A protein surface crowded with carboxylates poses a chemical problem: its charges are comfortable in water, and a binder that covers them must pay for the water it displaces. The site considered here, on the lysozyme inhibitor LprI N-terminal domain-containing protein from Methylobacterium, was a largely helical patch with acidic side chains set among hydrophobic ones. The binder was a nanobody. Each reported effect rests on a computed assessment of a predicted structure; nothing was measured.

Target sequence: MSAATRRAALGAILAAPLASVPAEAIVPAPGQSDLAHACEWASDHWHSISPRCRAENWDDDKLDAEMDLYDEVFERALAEPSATLADLKAKARLCLTDFEAHAFPFRNPEDNSEPDDGTKMVLMVLREVIKLCA

Starting nanobody: QVQLAETGGGLVQPGGARTLSCAASESTSNFLSMGWYRQAPGKPRELVAEIGIYGNTKYGDSLKGRFTISRDNAANTVNLQMNNLAPEDTALYYCNAREHDRGKRSQYWGQGTQVTVSS

Predicted starting complex, target first:
């Protein structure tokens, strides 16, 4: 069993026997933890779902399973505090991703209502964290 | 509590067309998918059509080409266009909605709307 299969701990946590998490994270960026990596993967995974679903015309079971993979990582991120700025940046990106998926201002772009000022501030801070912690 | 309300049923002549509409009590973009099932007397309930959050569709095998499902986000409805109706399409048509929520798999059903195709 090669060292590349050590990602199996995260893959096993996700419980996705046919899911292939890319093995590109052989050497994490300086300051990147396992949490930061997982959050970045989850954000990328979520954004891949829509175009793949459209291109392949997924049924409900397939769509549900792909969203489950995202949910498991999101629940880990919700429970595990950030320890580094890389963690915070990655978690902020994941938070914005989830907000876009479920929040009113991102769910229906044809609705021209503005989010309230509290929501605008939250979104602004998330975007600032992502940019400033680069 | 999610509520689904079907409209558009009734009596129709063979070869005719009809549109069923399902209105949801919350945004249709909150659901993984919405769709239509039907049940004729003495028959099991069967899938007619479903449309997912991203526009992915699936149709029942016996219905290819005659029925079209669409989502109207502005009206908050999911619609079933039925063309070239035949007596075998006579059934109670139910709206269905399925959620994906962390740790929860809920689905909801309307009360149904009757479509009757008779000469």
């Amino acid at each position: 069993m090669s060292a590349a299969t050590r990602r199996a701990a995260l893959g096993a946590i996700l419980a996705a026997p046919l899911a292939s998490v890319p093995a590109e994270a052989i050497v994490p960026a300086p300051g990147q933890s396992d949490l930061a990596h997982a959050c970045e993967w989850a954000s990328d995974h979520w954004h891949s779902i829509s175009p793949r679903c459209r291109a392949e015309n997924w049924d409900d079971d397939k769509l549900d399973a792909e969203m489950d993979l995202y949910d498991e990582v999101f629940e880990r991120a919700l429970a595990e505090p950030s320890a580094t700025l890389a963690d915070l940046k990655a978690k902020a990106r994941l938070c914005l991703t989830d907000f876009e998926a479920h929040a009113f201002p991102f769910r229906n772009p044809e609705d021209n209502s503005e989010p309230d000022d509290g929501t605008k501030m939250v979104l602004m801070v998330l975007r600032e964290v992502i940019k400033l912690c680069a | 509590q999610v509520q689904l309300a079907e409209t558009g049923g009734g009596l129709v002549q063979p070869g005719g067309a009809r549109t069923l509409s399902c209105a949801a009590s919350e945004s249709t973009s909150n659901f993984l998918s919405m769709g239509w099932y039907r049940q004729a007397p003495g028959k099991p309930r069967e899938l007619v059509a479903e449309i997912g959050i991203y526009g992915n569709t699936k149709y029942g095998d016996s219905l290819k080409g005659r029925f079209t499902i669409s989502r109207d986000n502005a009206a908050n409805t999911v619609n079933l266009q039925m063309n070239n109706l035949a007596p075998e399409d006579t059934a109670l048509y139910y709206c269905n909605a399925r959620e994906h929520d962390r740790g929860k798999r809920s689905q909801y059903w309307g009360q149904g709307t009757q479509v009757t195709v008779s000469s």

Residues are numbered sequentially along each chain, not by an antibody scheme. Every edit was made in the binder, and each mutant was compared with the baseline, the best design up to that point.

Against the baseline, the mutant with histidine in place of Asn56 lost on predicted affinity. In CDR2, the asparagine had packed against the target's Cys53 and Asn57 and hydrogen-bonded to the backbone of Trp58. The mutant could not be placed with confidence, but a ring may have fitted poorly where a small amide reached the backbone.

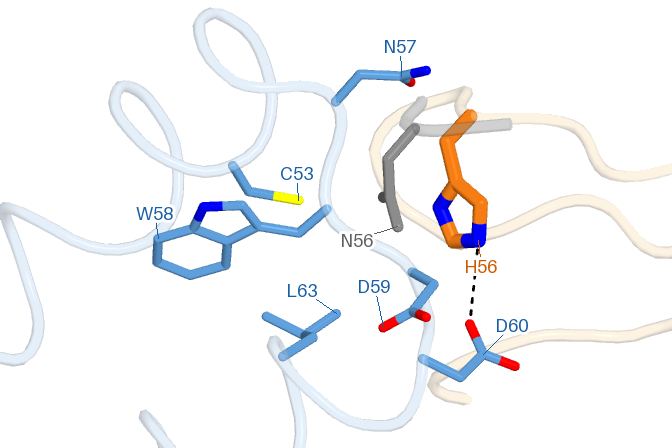
Histidine in place of Asn56 near the target's Cys53, Asn57 and Trp58, with the old side chain gray, the new one orange and target residues blue. The close-ups each come from a single predicted structure, whose polar contacts are dashed; the discussion ignores those that don't recur across predictions.

The mutant with phenylalanine in place of Leu32 was predicted to bind about as strongly as the baseline. This CDR1 leucine lay against the target's Leu63, Asp64 and Met67. The ring kept those partners and reached Asp60, while the binder's Tyr54 lost contact with the target's Ile49, perhaps offsetting the gain. Leucine stayed.

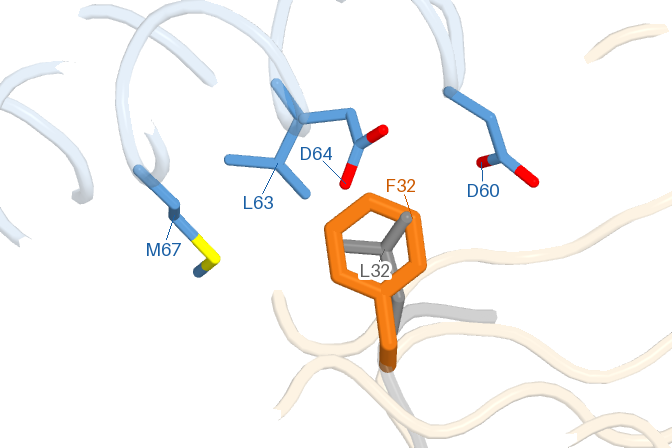
Phenylalanine in place of Leu32, with the target's Asp60, Leu63, Asp64 and Met67.

The predicted effect of asparagine in place of Ser33 was much weaker binding. The serine, in CDR1, had hydrogen-bonded to the target's Asp60, and the mutant had no dependable pose. Asparagine can also donate hydrogen bonds, so size or geometry was the likelier obstacle.

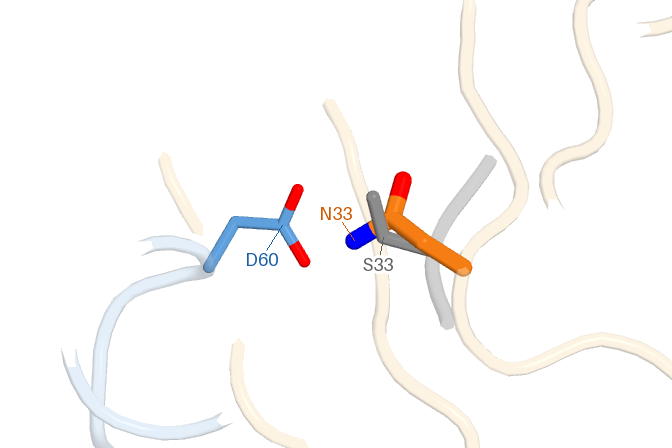
Asparagine in place of Ser33, with the target's Asp60.

Phenylalanine in place of Asn30 gave a binder predicted to be on par with the baseline, and was not kept. A hydrogen bond from CDR1 to the target's Arg107 gave way to a glancing contact with Phe106, suggesting that the bond had been worth little.

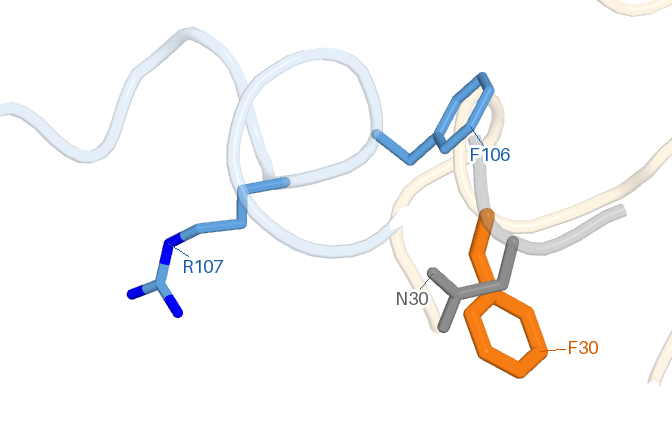
Phenylalanine in place of Asn30, with the target's Phe106 and Arg107.

Lysine in place of Ser33 severely compromised the predicted affinity. A positive charge might seem a natural partner for the target's Asp60, yet no reliable complex emerged. As with asparagine, there may have been too little room for anything longer than serine.

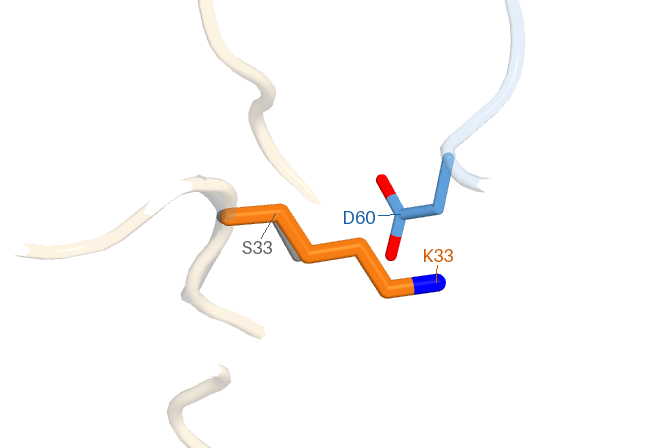
Lysine in place of Ser33, laid onto the earlier design's pose beside the target's Asp60.

With lysine in place of His100, the nanobody was expected to bind far more loosely. This CDR3 histidine had hydrogen-bonded to the target's Asp64 and Asp71 and packed against Asp64 and Met67. The mutant's placement was uncertain, but a single ammonium tip plausibly could not replace a flat group bridging separate carboxylates.

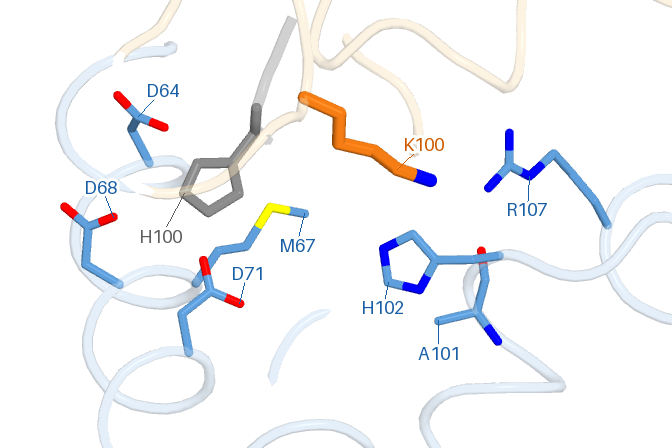
Lysine in place of His100, laid onto the earlier design's pose near the target's Asp64, Met67 and Asp71.

The mutant with lysine in place of Arg102 tied with the baseline on predicted affinity. Like the CDR3 arginine, lysine packed against the target's Asp71 and Phe74 and formed a salt bridge with Asp98, although the bridge to Asp71 disappeared. A long, positive side chain seemed sufficient here. Arginine was retained.

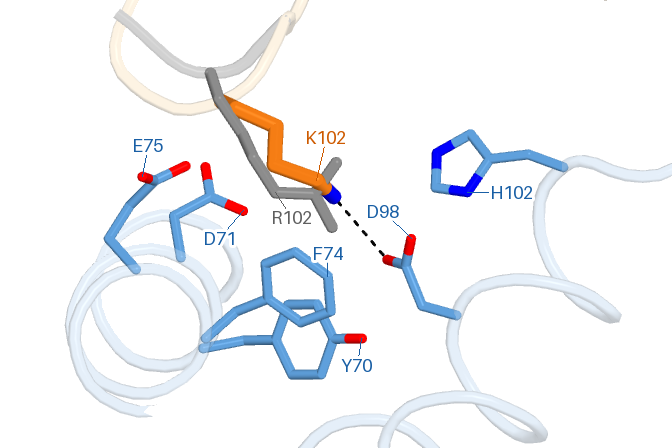
Lysine in place of Arg102, with the target's Asp71, Phe74 and Asp98.

The mutant combining phenylalanine in place of Asn30 with arginine in place of His100 was predicted to bind more strongly, and it became the baseline. Arg100 formed salt bridges with the target's Asp64, Asp68 and Asp71 while still lying against Met67. Phe30 gave up the bond to the target's Arg107 and found no steady partner; the binder's Arg102 and Arg105 also lost some packing.

Since the phenylalanine alone had been neutral, arginine was the likelier source of the gain. Its flat guanidinium group offers both charge and hydrogen bonds in several directions, which could explain why it served where lysine had not.

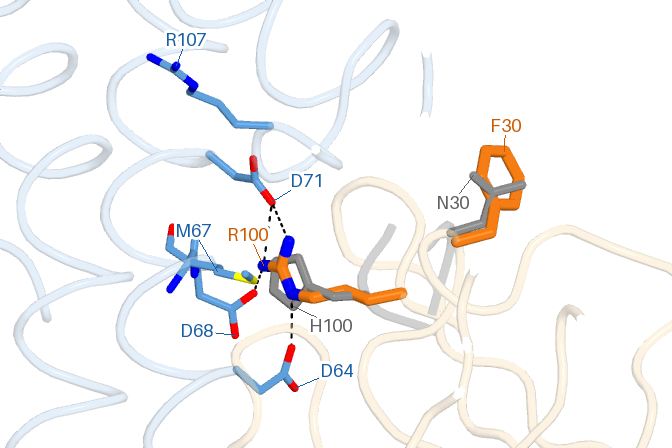
Arginine in place of His100 and phenylalanine in place of Asn30, with the target's Asp64, Met67, Asp68, Asp71 and Arg107.

The expected effect of isoleucine in place of Ser29 was weaker binding. Serine had only grazed the target's Asn108, and isoleucine made no lasting contact, but other contacts changed. The binder's Leu32 left the target's Leu63 and Met67, Arg100 traded its bridge to Asp68 for one to Asp60, and Phe31 met the target's Arg107. The branched side chain may have disturbed CDR1.

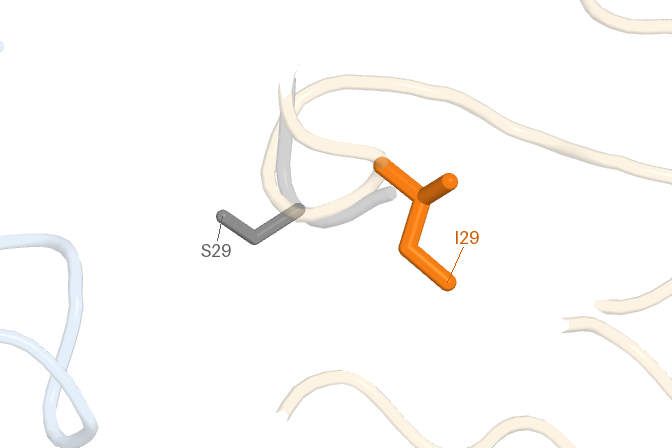
Isoleucine in place of Ser29, with the old binder laid onto the new pose and no target residue close enough to draw.

Alanine in place of Ser29 gave a binder computed to be about equal to the baseline, so serine remained. The faint contact with the target's Asn108 vanished and no other contact changed, consistent with bulk having been the trouble with isoleucine.

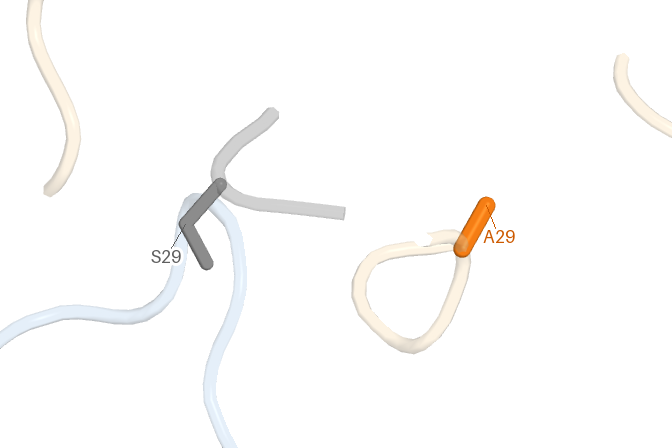
Alanine in place of Ser29, with the old binder laid onto the new pose and no target residue within drawing range.

Introduced into the baseline that now carried Phe30 and Arg100, phenylalanine in place of Leu32 improved the predicted affinity and was kept. Leucine here had touched only the target's Leu63 and Met67, whereas the ring also covered Asp60 and Asp64. The binder's Glu50 gained packing against Asp60, and Arg102 regained it against Asp71. The same edit had earlier been neutral, perhaps because leucine then already reached Asp64. An edit's value could evidently depend on its background.

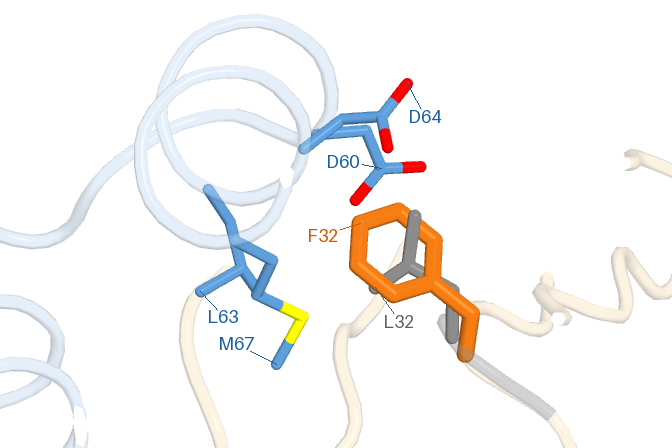
Phenylalanine in place of Leu32 in the updated baseline, with the target's Asp60, Leu63, Asp64 and Met67.

With serine in place of Arg102, the nanobody was predicted to bind much more loosely. The arginine had bridged to the target's Asp71, Glu75 and Asp98 and rested on Phe74. Serine held none of these, and the binder shifted on the target. Unlike lysine, it presumably lacked the necessary reach and charge.

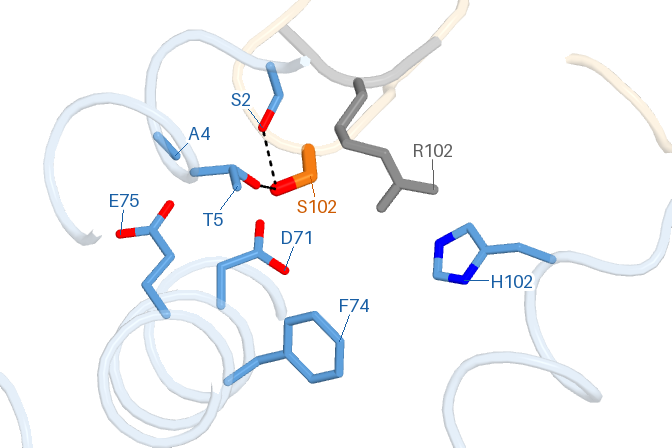
Serine in place of Arg102, with the target's Asp71, Phe74 and Glu75.

The mutant with isoleucine in place of Phe30 and serine in place of Arg100 lost heavily on predicted affinity. In the baseline, Phe30 now lay against the target's Arg107, and Arg100 engaged Asp64, Asp68 and Asp71. No trustworthy pose was found. Losing those salt bridges was a plausible cause, but neither edit was tested alone.

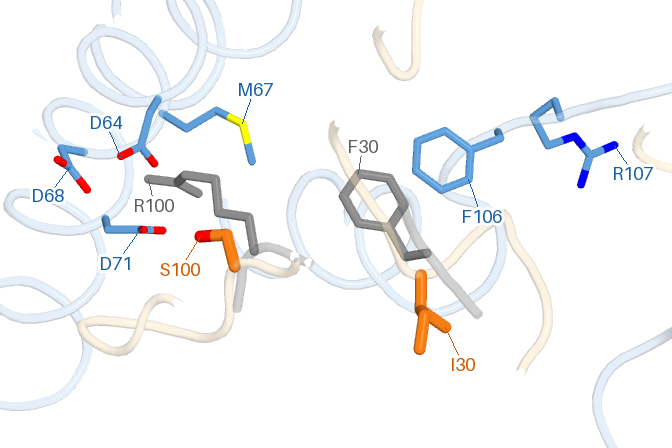
Serine in place of Arg100 and isoleucine in place of Phe30, with the target's Asp64, Asp68, Asp71 and Arg107.

The mutant with isoleucine in place of Phe32 was expected to bind less strongly. It still touched the target's Leu63 and Met67 but no longer Asp60 or Asp64. Hydrophobicity alone apparently could not match the ring's breadth.

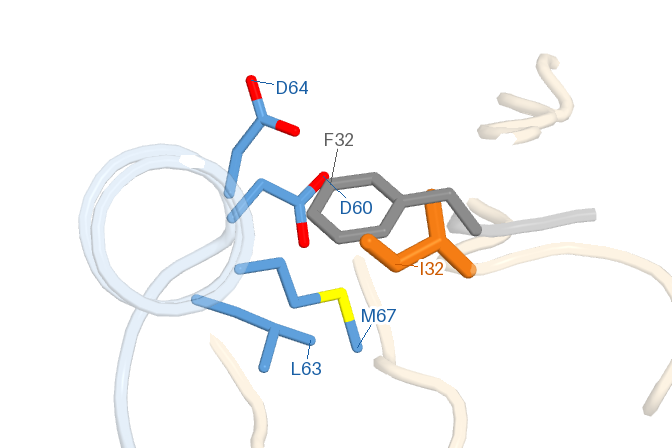
Isoleucine in place of Phe32, with the target's Asp60, Leu63, Asp64 and Met67.

The computed effect of arginine in place of Phe30 together with isoleucine in place of Phe32 was weaker binding. Ile32 again covered only the target's Leu63 and Met67. Arg30 merely brushed Phe106 instead of packing against Arg107, and the binder's Arg102 lost its packing on Asp71. The isoleucine had been costly alone, so the arginine's share remained unclear.

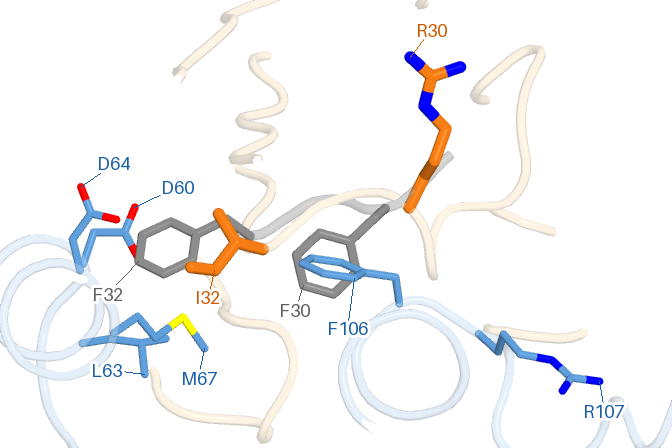
Isoleucine in place of Phe32 and arginine in place of Phe30, with the target's Leu63, Met67, Phe106 and Arg107.

Asparagine in place of Glu50 gave what was predicted to be a better binder, and it became the baseline. The CDR2 glutamate had held its negative charge close to the target's Asp60. The neutral amide hydrogen-bonded to that aspartate instead, presumably turning a repulsion into an attraction.

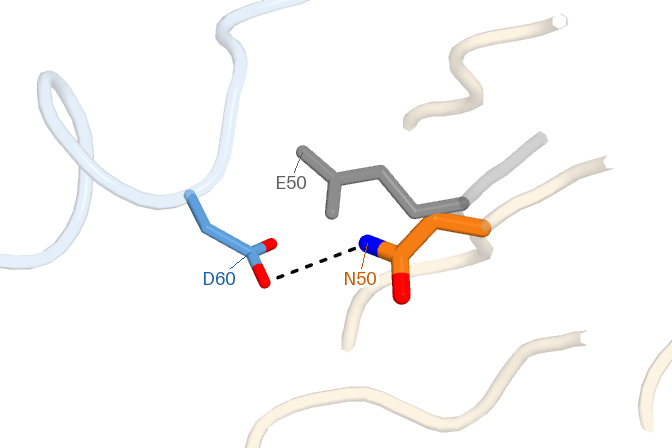
Asparagine in place of Glu50, with the target's Asp60.

Serine in place of Phe31, combined with glutamate in place of Arg98, compromised the predicted affinity. Phe31 had lacked a steady partner, and serine only skimmed the target's Arg107. In CDR3, Arg98's salt bridge to Asp60 was lost, and glutamate made no stable contact. The binder shifted, pulling Phe32 off the target's Asp60, Leu63 and Asp64, while Phe30 met Asn108 and Pro109 and Asn56 bonded to Asp60. Charge reversal was a reasonable suspect, though the edits were not separated.

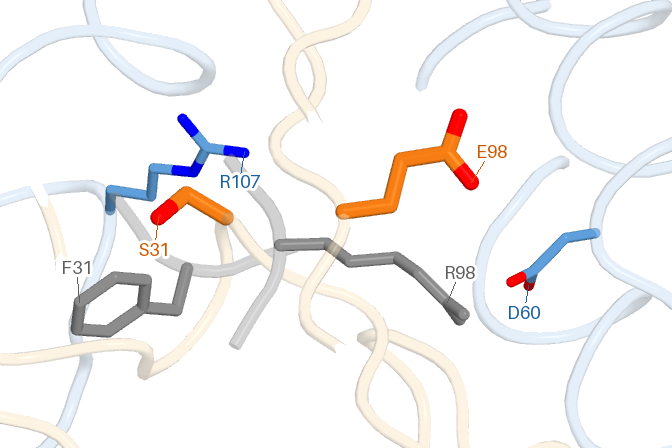
Glutamate in place of Arg98 and serine in place of Phe31, with the target's Asp60 and Arg107.

With asparagine in place of Ser33 and proline in place of Arg100, the nanobody was expected to bind far more loosely. The edits removed the serine that bonded to the target's Asp60 and the arginine that bridged Asp64, Asp68 and Asp71, and no credible pose remained. The asparagine had been very damaging alone, so proline's contribution could not be judged.

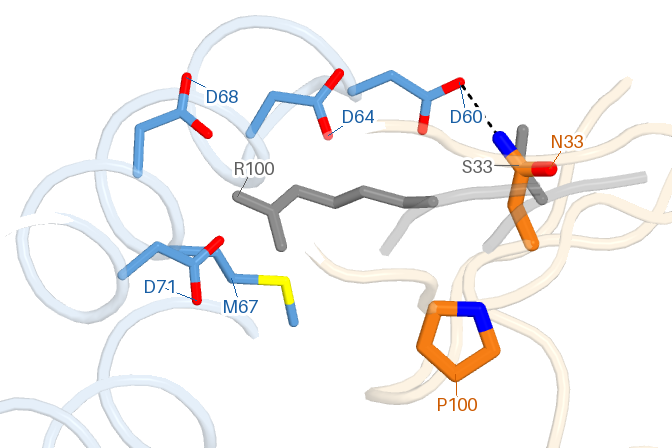
Proline in place of Arg100 and asparagine in place of Ser33, with the target's Asp60, Asp64, Asp68 and Asp71.

The best design overall carried phenylalanine in place of both Asn30 and Leu32, asparagine in place of Glu50 and arginine in place of His100. Its interface was modelled with confidence, and it was predicted to bind far better than the starting nanobody.

Final nanobody: QVQLAETGGGLVQPGGARTLSCAASESTSFFFSMGWYRQAPGKPRELVANIGIYGNTKYGDSLKGRFTISRDNAANTVNLQMNNLAPEDTALYYCNARERDRGKRSQYWGQGTQVTVSS

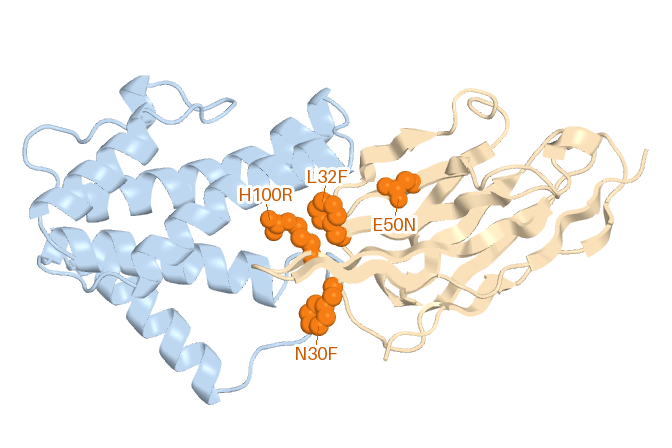
The whole final complex, with the target pale blue, the binder pale orange and the side chains that differ from the start as orange spheres.

The predictions favored a binder that met this target's carboxylates with positive charges and hydrogen-bond donors of the proper shape. Around the target's Asp60, that meant a small serine at binder position 33, a neutral amide at 50 and arginine at 98. Along Asp64, Asp68 and Asp71, it meant arginine at 100, supported by the binder's Arg105. Position 102 needed a long, positive side chain to lie on the target's Phe74 and reach Asp98.

The target's Leu63 and Met67 were best covered by an aromatic ring at binder position 32, beside Tyr54, which was never varied. The binder's Asn56 and Thr57 held the loop containing the target's Asn57 and Trp58, while position 30 seemed to matter little. The predictions argued against an acid near the target's Asp60 and, in the binder, against larger side chains at 33 or 56, bulk at 29, lysine at 100 and a short residue at 102.